FliT is a small helical protein of the bacterial flagellar system, and our target is the version from Dechloromonas agitata.

Its sequence is: MTPLALAREAACLSEEMVKLAHAQAWETLAETERRRAAVLARLSLDGLSDSATPEFVDLLKQIQRCDSDVRSHVEPWMASVKTLLAGLQSSTKPK

The starting binder is a nanobody: QVQLVESGGGLVQPGGSLRLSCAASGSIAGLDQIGWYRQAPGEQRESVASMVLPEFPIYADSVKGRFTISRDNAKNTVALQMNSLKPEDTAVYYCHAYKLTRDNSDYYWGQGTQVTVSS

Co-folded model of the target and the binder:
Amino acid sequence: MTPLALAREAACLSEEMVKLAHAQAWETLAETERRRAAVLARLSLDGLSDSATPEFVDLLKQIQRCDSDVRSHVEPWMASVKTLLAGLQSSTKPK
Amino acid sequence: QVQLVESGGGLVQPGGSLRLSCAASGSIAGLDQIGWYRQAPGEQRESVASMVLPEFPIYADSVKGRFTISRDNAKNTVALQMNSLKPEDTAVYYCHAYKLTRDNSDYYWGQGTQVTVSS
């Protein structure tokens, strides 16, 4: 596959990850991230034409924006889980 | 407007290492991509390593595993660590940057630094 085709596939997976994070589908999110990691590992500068370079860079920037969006949902969720766990530990003490 | 200045080129034996540095006069944070091209005598210029900012490195197949591109935020520089150098790596290496803009040039080039791998 060309570098541009790989970047397009990775961007598509990144948009799916955003939807999964919004839906709090954490296990499927992790699976989709692994699939994207395999695609990104195949990226190479070989076969990237000068004319394709602007779109290629834009796609990678899109992936980075998607990652920021995904993180914005994951971090507050983890904070809420930490608070809930702290509350459960307090309520389960015997005395 | 960004000016790019390369340093770190030189003469090394096969199997040796060099570290190239690219200093930018403007903020690197405003760029979309910064990286390295090379051109050997009689050959077309080729992209060697690219960093899509803030932190996504990509390489040519011929240098994967041997070259590492990295960013030093504190020094506003991008470096290319070149290990296990081969005679075919001999070229002028250019720092190159790309920025999306509505009105200005999309590309910035350094003047180049010579890397020679020879016994």

The target site combines nonpolar helical residues, including Leu40, Val57 and Leu60, with polar neighbours and a loop from Leu43 to Asp46. Numbering runs sequentially along each chain, without an antibody scheme. All structures and binding effects here come from computation, not measurement.

Binder Val52, in CDR2, rests against target Leu60 and Lys61. How does V52I compare with the starting design? Predicted affinity is about the same, so the start remains the incumbent, our best design so far. Isoleucine trades target Lys61 for Val57, while binder Ile58 loses target Leu60, suggesting no net gain.

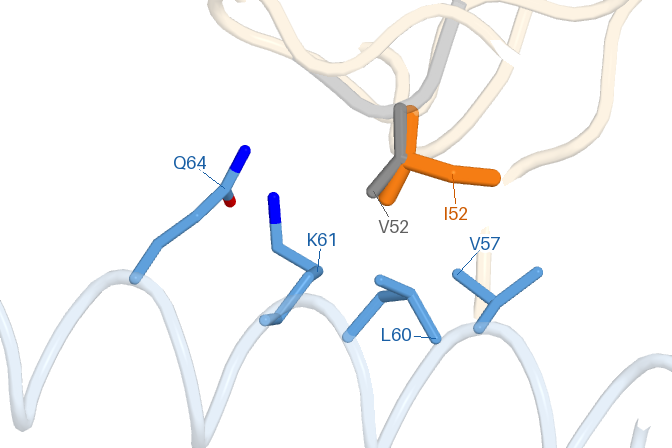
V52I, with the old side chain gray, the new one orange, and target Val57, Leu60, Lys61 and Gln64 blue. Here and below, any dashes link polar atoms that lie close in one sampled model; some don't hold up in repeat predictions, and the text doesn't count them.

Binder Ile58 lies across the target's loop, Phe56 and Leu60, while binder Tyr59 hydrogen-bonds to that loop through its backbone. Should V52I, I58Y and Y59D together be kept or cut? Cut; predicted binding is far worse. No reliable bound arrangement emerges, perhaps because the fit along the loop is disturbed.

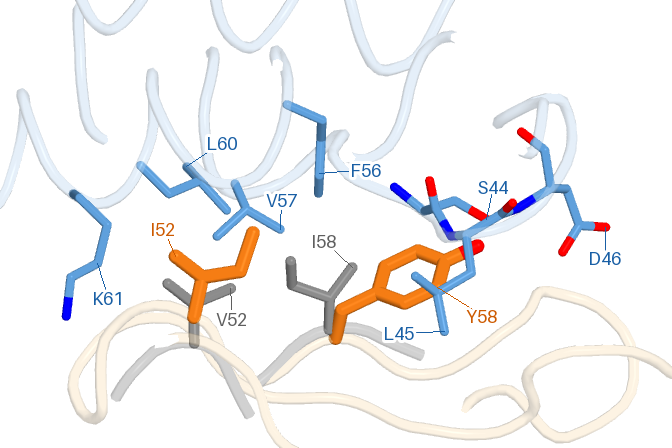
I58Y and V52I, overlaid on the incumbent's pose near target Leu45, Phe56 and Leu60.

Binder Ser50 touches target Leu45. Does S50V, combined with V52D and Y59V, compromise binding? Yes, severely, in the prediction. The nanobody cannot be placed with confidence. A charge beside nonpolar target Leu60 could be costly, though this design does not isolate it.

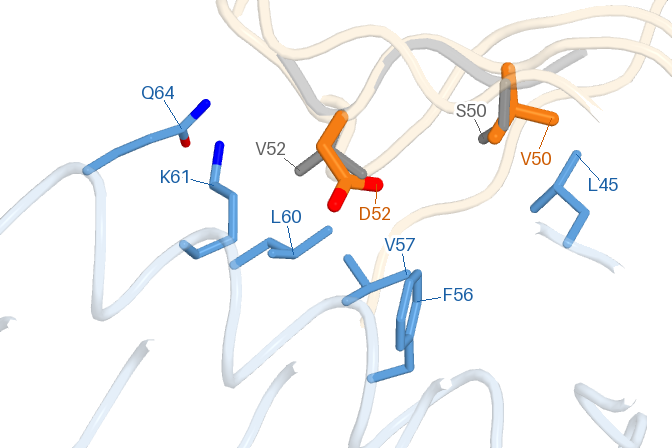
V52D and S50V, overlaid on the incumbent's pose near target Leu45, Leu60 and Lys61.

Binder Pro54 grazes target Gln64, and binder Tyr107, in CDR3, grazes the target's own Pro54. What would you expect from V52T, P54G and Y107N? Expect much weaker binding. The modelled complex is uncertain; swapping rigid proline for glycine may loosen CDR2, but any of the three could contribute.

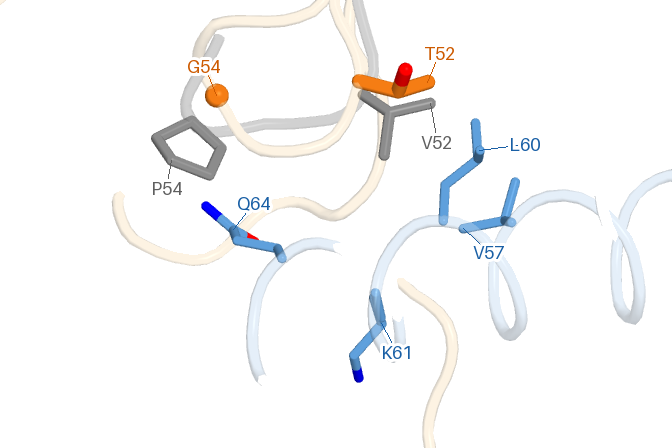
V52T and P54G with target Val57, Leu60, Lys61 and Gln64.

The backbone of binder Leu53 hydrogen-bonds to target Lys61 and Gln64, and binder Glu55 just reaches that glutamine. Do L53N, E55V and Y59I weaken or strengthen binding? They are predicted to weaken it greatly. Without a trustworthy bound structure, contacts cannot explain why.

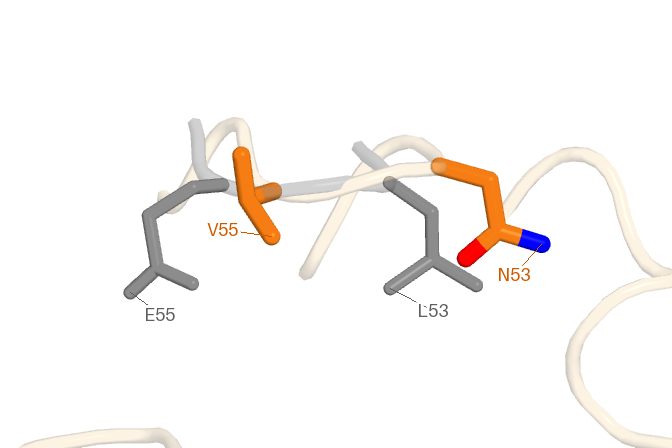
L53N and E55V, with no target residue near enough to draw.

Binder Phe56 nestles against target Leu40, Leu43 and Leu60. Is F56I beneficial, detrimental or neutral? Detrimental to predicted binding. Isoleucine keeps target Leu60 and meets Gln64 but loses the other two leucines. It is still hydrophobic, yet probably too short to span this patch.

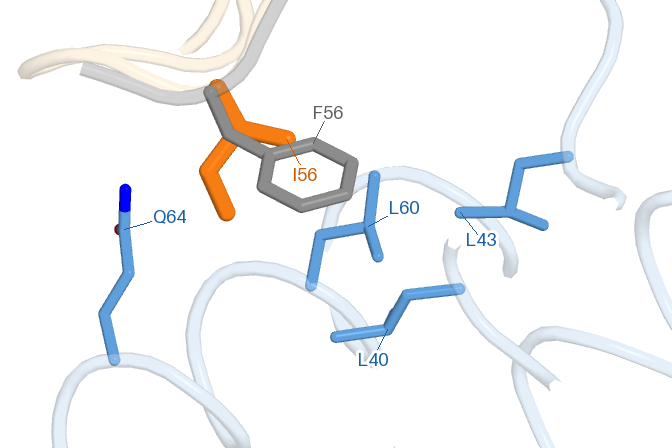
F56I beside target Leu40, Leu43, Leu60 and Gln64.

Binder Leu53 makes its hydrogen bonds through backbone atoms, which glycine also has. How does L53G compare with the incumbent? Its predicted affinity falls short. The bonds to target Lys61 and Gln64 disappear, suggesting that the leucine side chain helps hold the backbone in position.

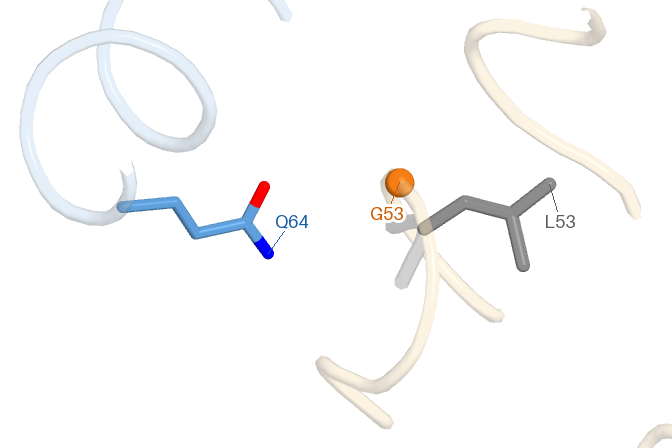
L53G beside target Gln64.

Binder Asp32, in CDR1, forms a salt bridge with target Lys61. Add D32N to L53V and F56M: keep or cut? Cut; computed binding drops sharply. The bridge and the backbone bonds from binder positions 52 and 53 vanish, and methionine holds target Leu40 and Leu60 but misses Leu43. These losses plausibly add up.

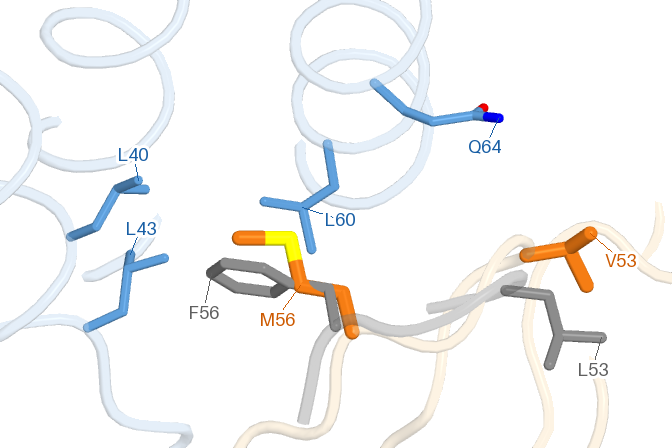
F56M and L53V with target Leu40, Leu43, Leu60 and Gln64.

Binder Leu100 only brushes target Asp58, while binder Ser50 and Phe56 both meet target leucines. Do S50D, F56L and L100F compromise binding? Yes, the predicted loss is large. No dependable complex results. Aspartate against target Leu45 and the missing ring at binder position 56 are both suspects.

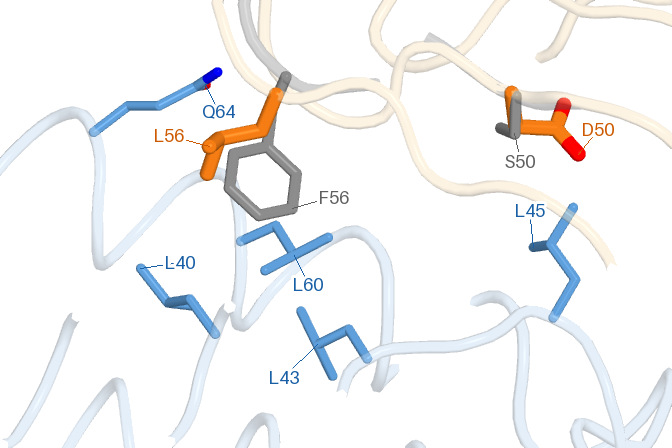
F56L and S50D, overlaid on the incumbent's pose near target Leu40, Leu43, Leu45 and Leu60.

Binder Tyr59 uses its backbone to bond with target Ser44 and Leu45. What would you expect from Y59I alone? Expect weaker binding. Both hydrogen bonds give way to faint contact, perhaps because replacing tyrosine shifts how the backbone lines up with the target loop.

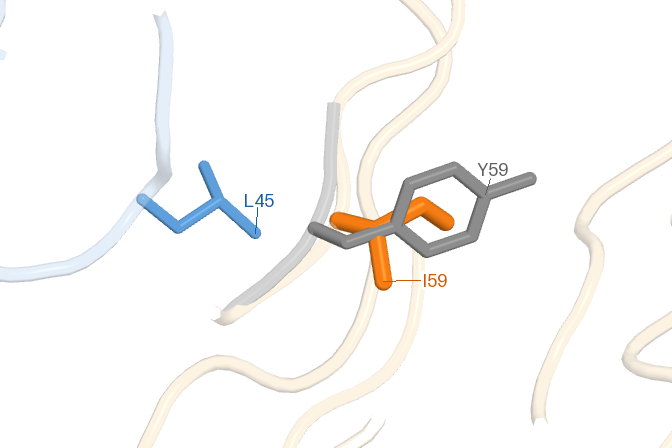
Y59I beside target Leu45.

Binder Tyr107 has only its glancing contact with target Pro54. Does Y107V weaken or strengthen binding? Neither; predicted binding is about level, and the starting design stays the incumbent. Valine makes no lasting contact, so the ring apparently contributes little in this design.

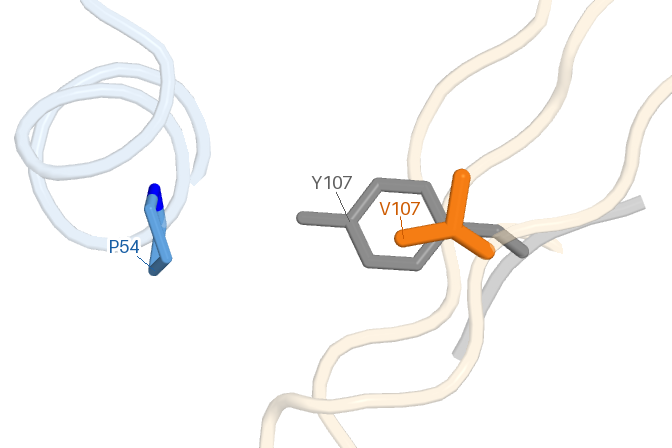
Y107V beside target Pro54.

Return to binder Phe56, set against target Leu40, Leu43 and Leu60. Is F56W beneficial, detrimental or neutral? Beneficial to predicted binding, and this design becomes the incumbent. Tryptophan gives up target Leu43 but covers Leu40, Leu60, Ile63 and Gln64, its broader ring probably filling the surface better. Elsewhere, binder Arg45 gains a salt bridge to target Asp50, while binder Val52 loses its backbone bond to target Gln64.

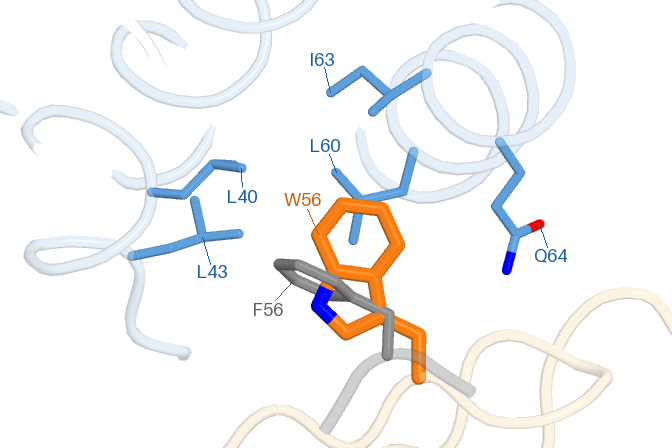
F56W among target Leu40, Leu43, Leu60, Ile63 and Gln64.

In this incumbent, binder Gln33 touches target Val57, binder Glu55 has no stable contact, and binder Ile58 covers the target's loop and Leu60. How does adding Q33I, E55R and I58L compare? It falls far short in predicted affinity. The new isoleucine keeps target Val57, the arginine skims Gln64, and the leucine exchanges Ser44 and Leu60 for target Phe56. Binder Arg45 loses its bridge and binder Val52 slips off target Lys61, suggesting a wider shift with no single clear cause.

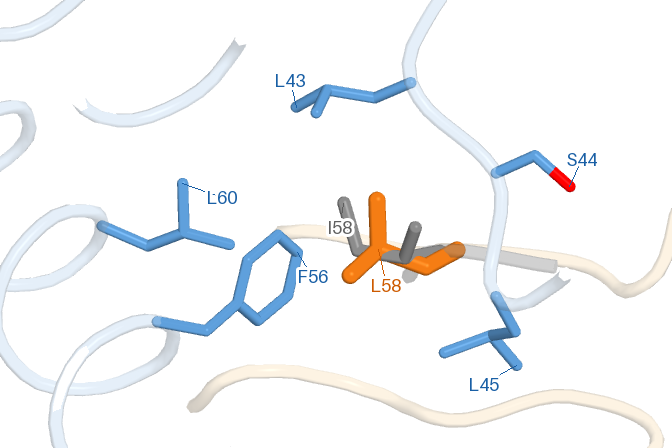
I58L with target Leu43, Ser44, Leu45, Phe56 and Leu60.

Binder Tyr98 leans on target Pro54 and Val57, while binder Asp32 and Leu53 both engage target Lys61. Are D32V, L53H and Y98W worth keeping? No; computed binding is much worse. The bound arrangement is unresolved. Valine cannot form a salt bridge and tryptophan may crowd the helix, but neither effect is isolated.

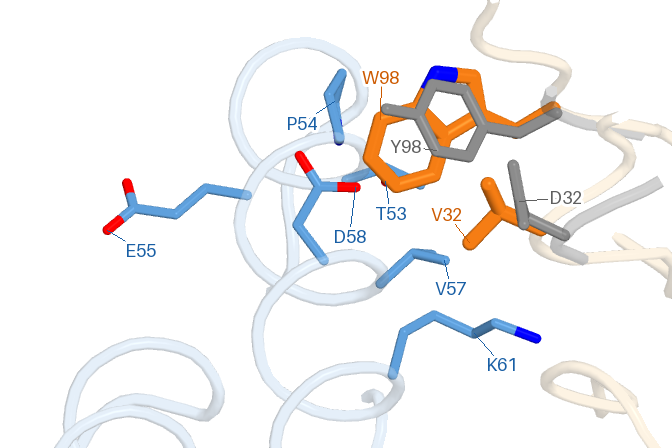
Y98W and D32V, overlaid on the incumbent's pose near target Pro54, Val57, Asp58 and Lys61.

Binder Ile58 and Tyr59 hold the target loop, and binder Tyr107 now sits against target Pro54. Do I58Q, Y59L and Y107H compromise binding? Yes, heavily, by prediction. No convincing placement is found, possibly because polar glutamine is a poor partner for the target's leucines.

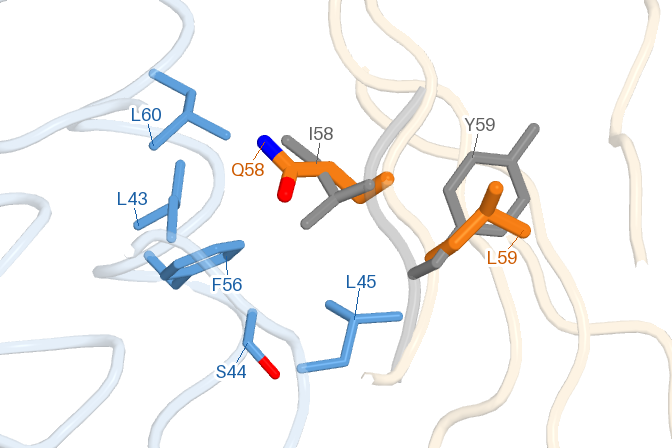
I58Q and Y59L, overlaid on the incumbent's pose near target Leu43, Ser44, Leu45 and Leu60.

Binder Ala29 makes no persistent contact, binder Val52 meets target Leu60 and Lys61, and binder Leu100 now rests on target Asp58. What would you expect from A29S, V52I and L100R? Expect stronger binding; all three substitutions are carried forward. The serine stays out of steady contact, the isoleucine adds target Val57, and the arginine forms a salt bridge with target Asp58. Binder Asp32, however, loses its bridge to target Lys61 and sits near the like charge of Asp58. Since V52I alone was neutral in the starting design, the new charge pair is a plausible explanation, though it is never tested separately.

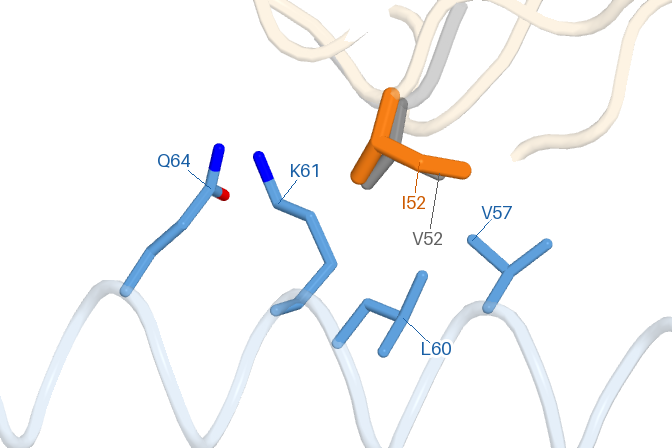
V52I with target Val57, Leu60, Lys61 and Gln64.

The best design overall carries A29S, V52I, F56W and L100R. It has a confidently modelled interface and is predicted to bind better than the start.

Its sequence is: QVQLVESGGGLVQPGGSLRLSCAASGSISGLDQIGWYRQAPGEQRESVASMILPEWPIYADSVKGRFTISRDNAKNTVALQMNSLKPEDTAVYYCHAYKRTRDNSDYYWGQGTQVTVSS

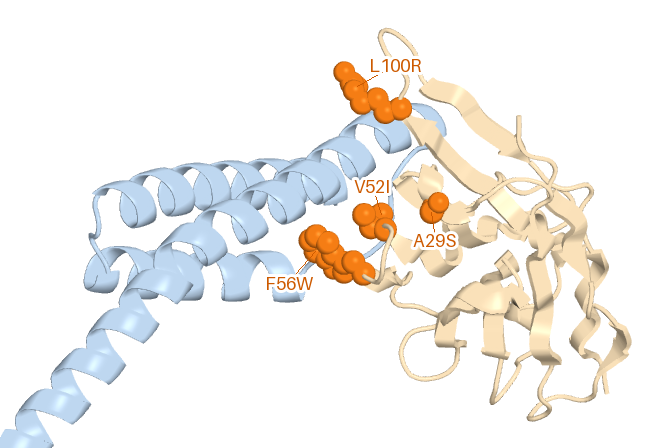
The final complex, with the target pale blue, the binder pale orange and the substituted side chains as orange spheres.

For this target, the predictions favor a hydrophobic CDR2: a broad aromatic ring at binder position 56, valine or isoleucine at 52, and isoleucine at 58. They also favor keeping binder Leu53 and Tyr59, whose side chains seem to support backbone hydrogen bonds. Around that core, the best design pairs binder Arg45 and Arg100 with target Asp50 and Asp58, and lays binder Tyr98 against the helix.

The predictions argue against shrinking binder position 56 and, less certainly because those substitutions came in groups, against acidic residues at 50 or 52 and polar ones at 58. What they favor is a well-covered nonpolar patch, with complementary charges at its rim.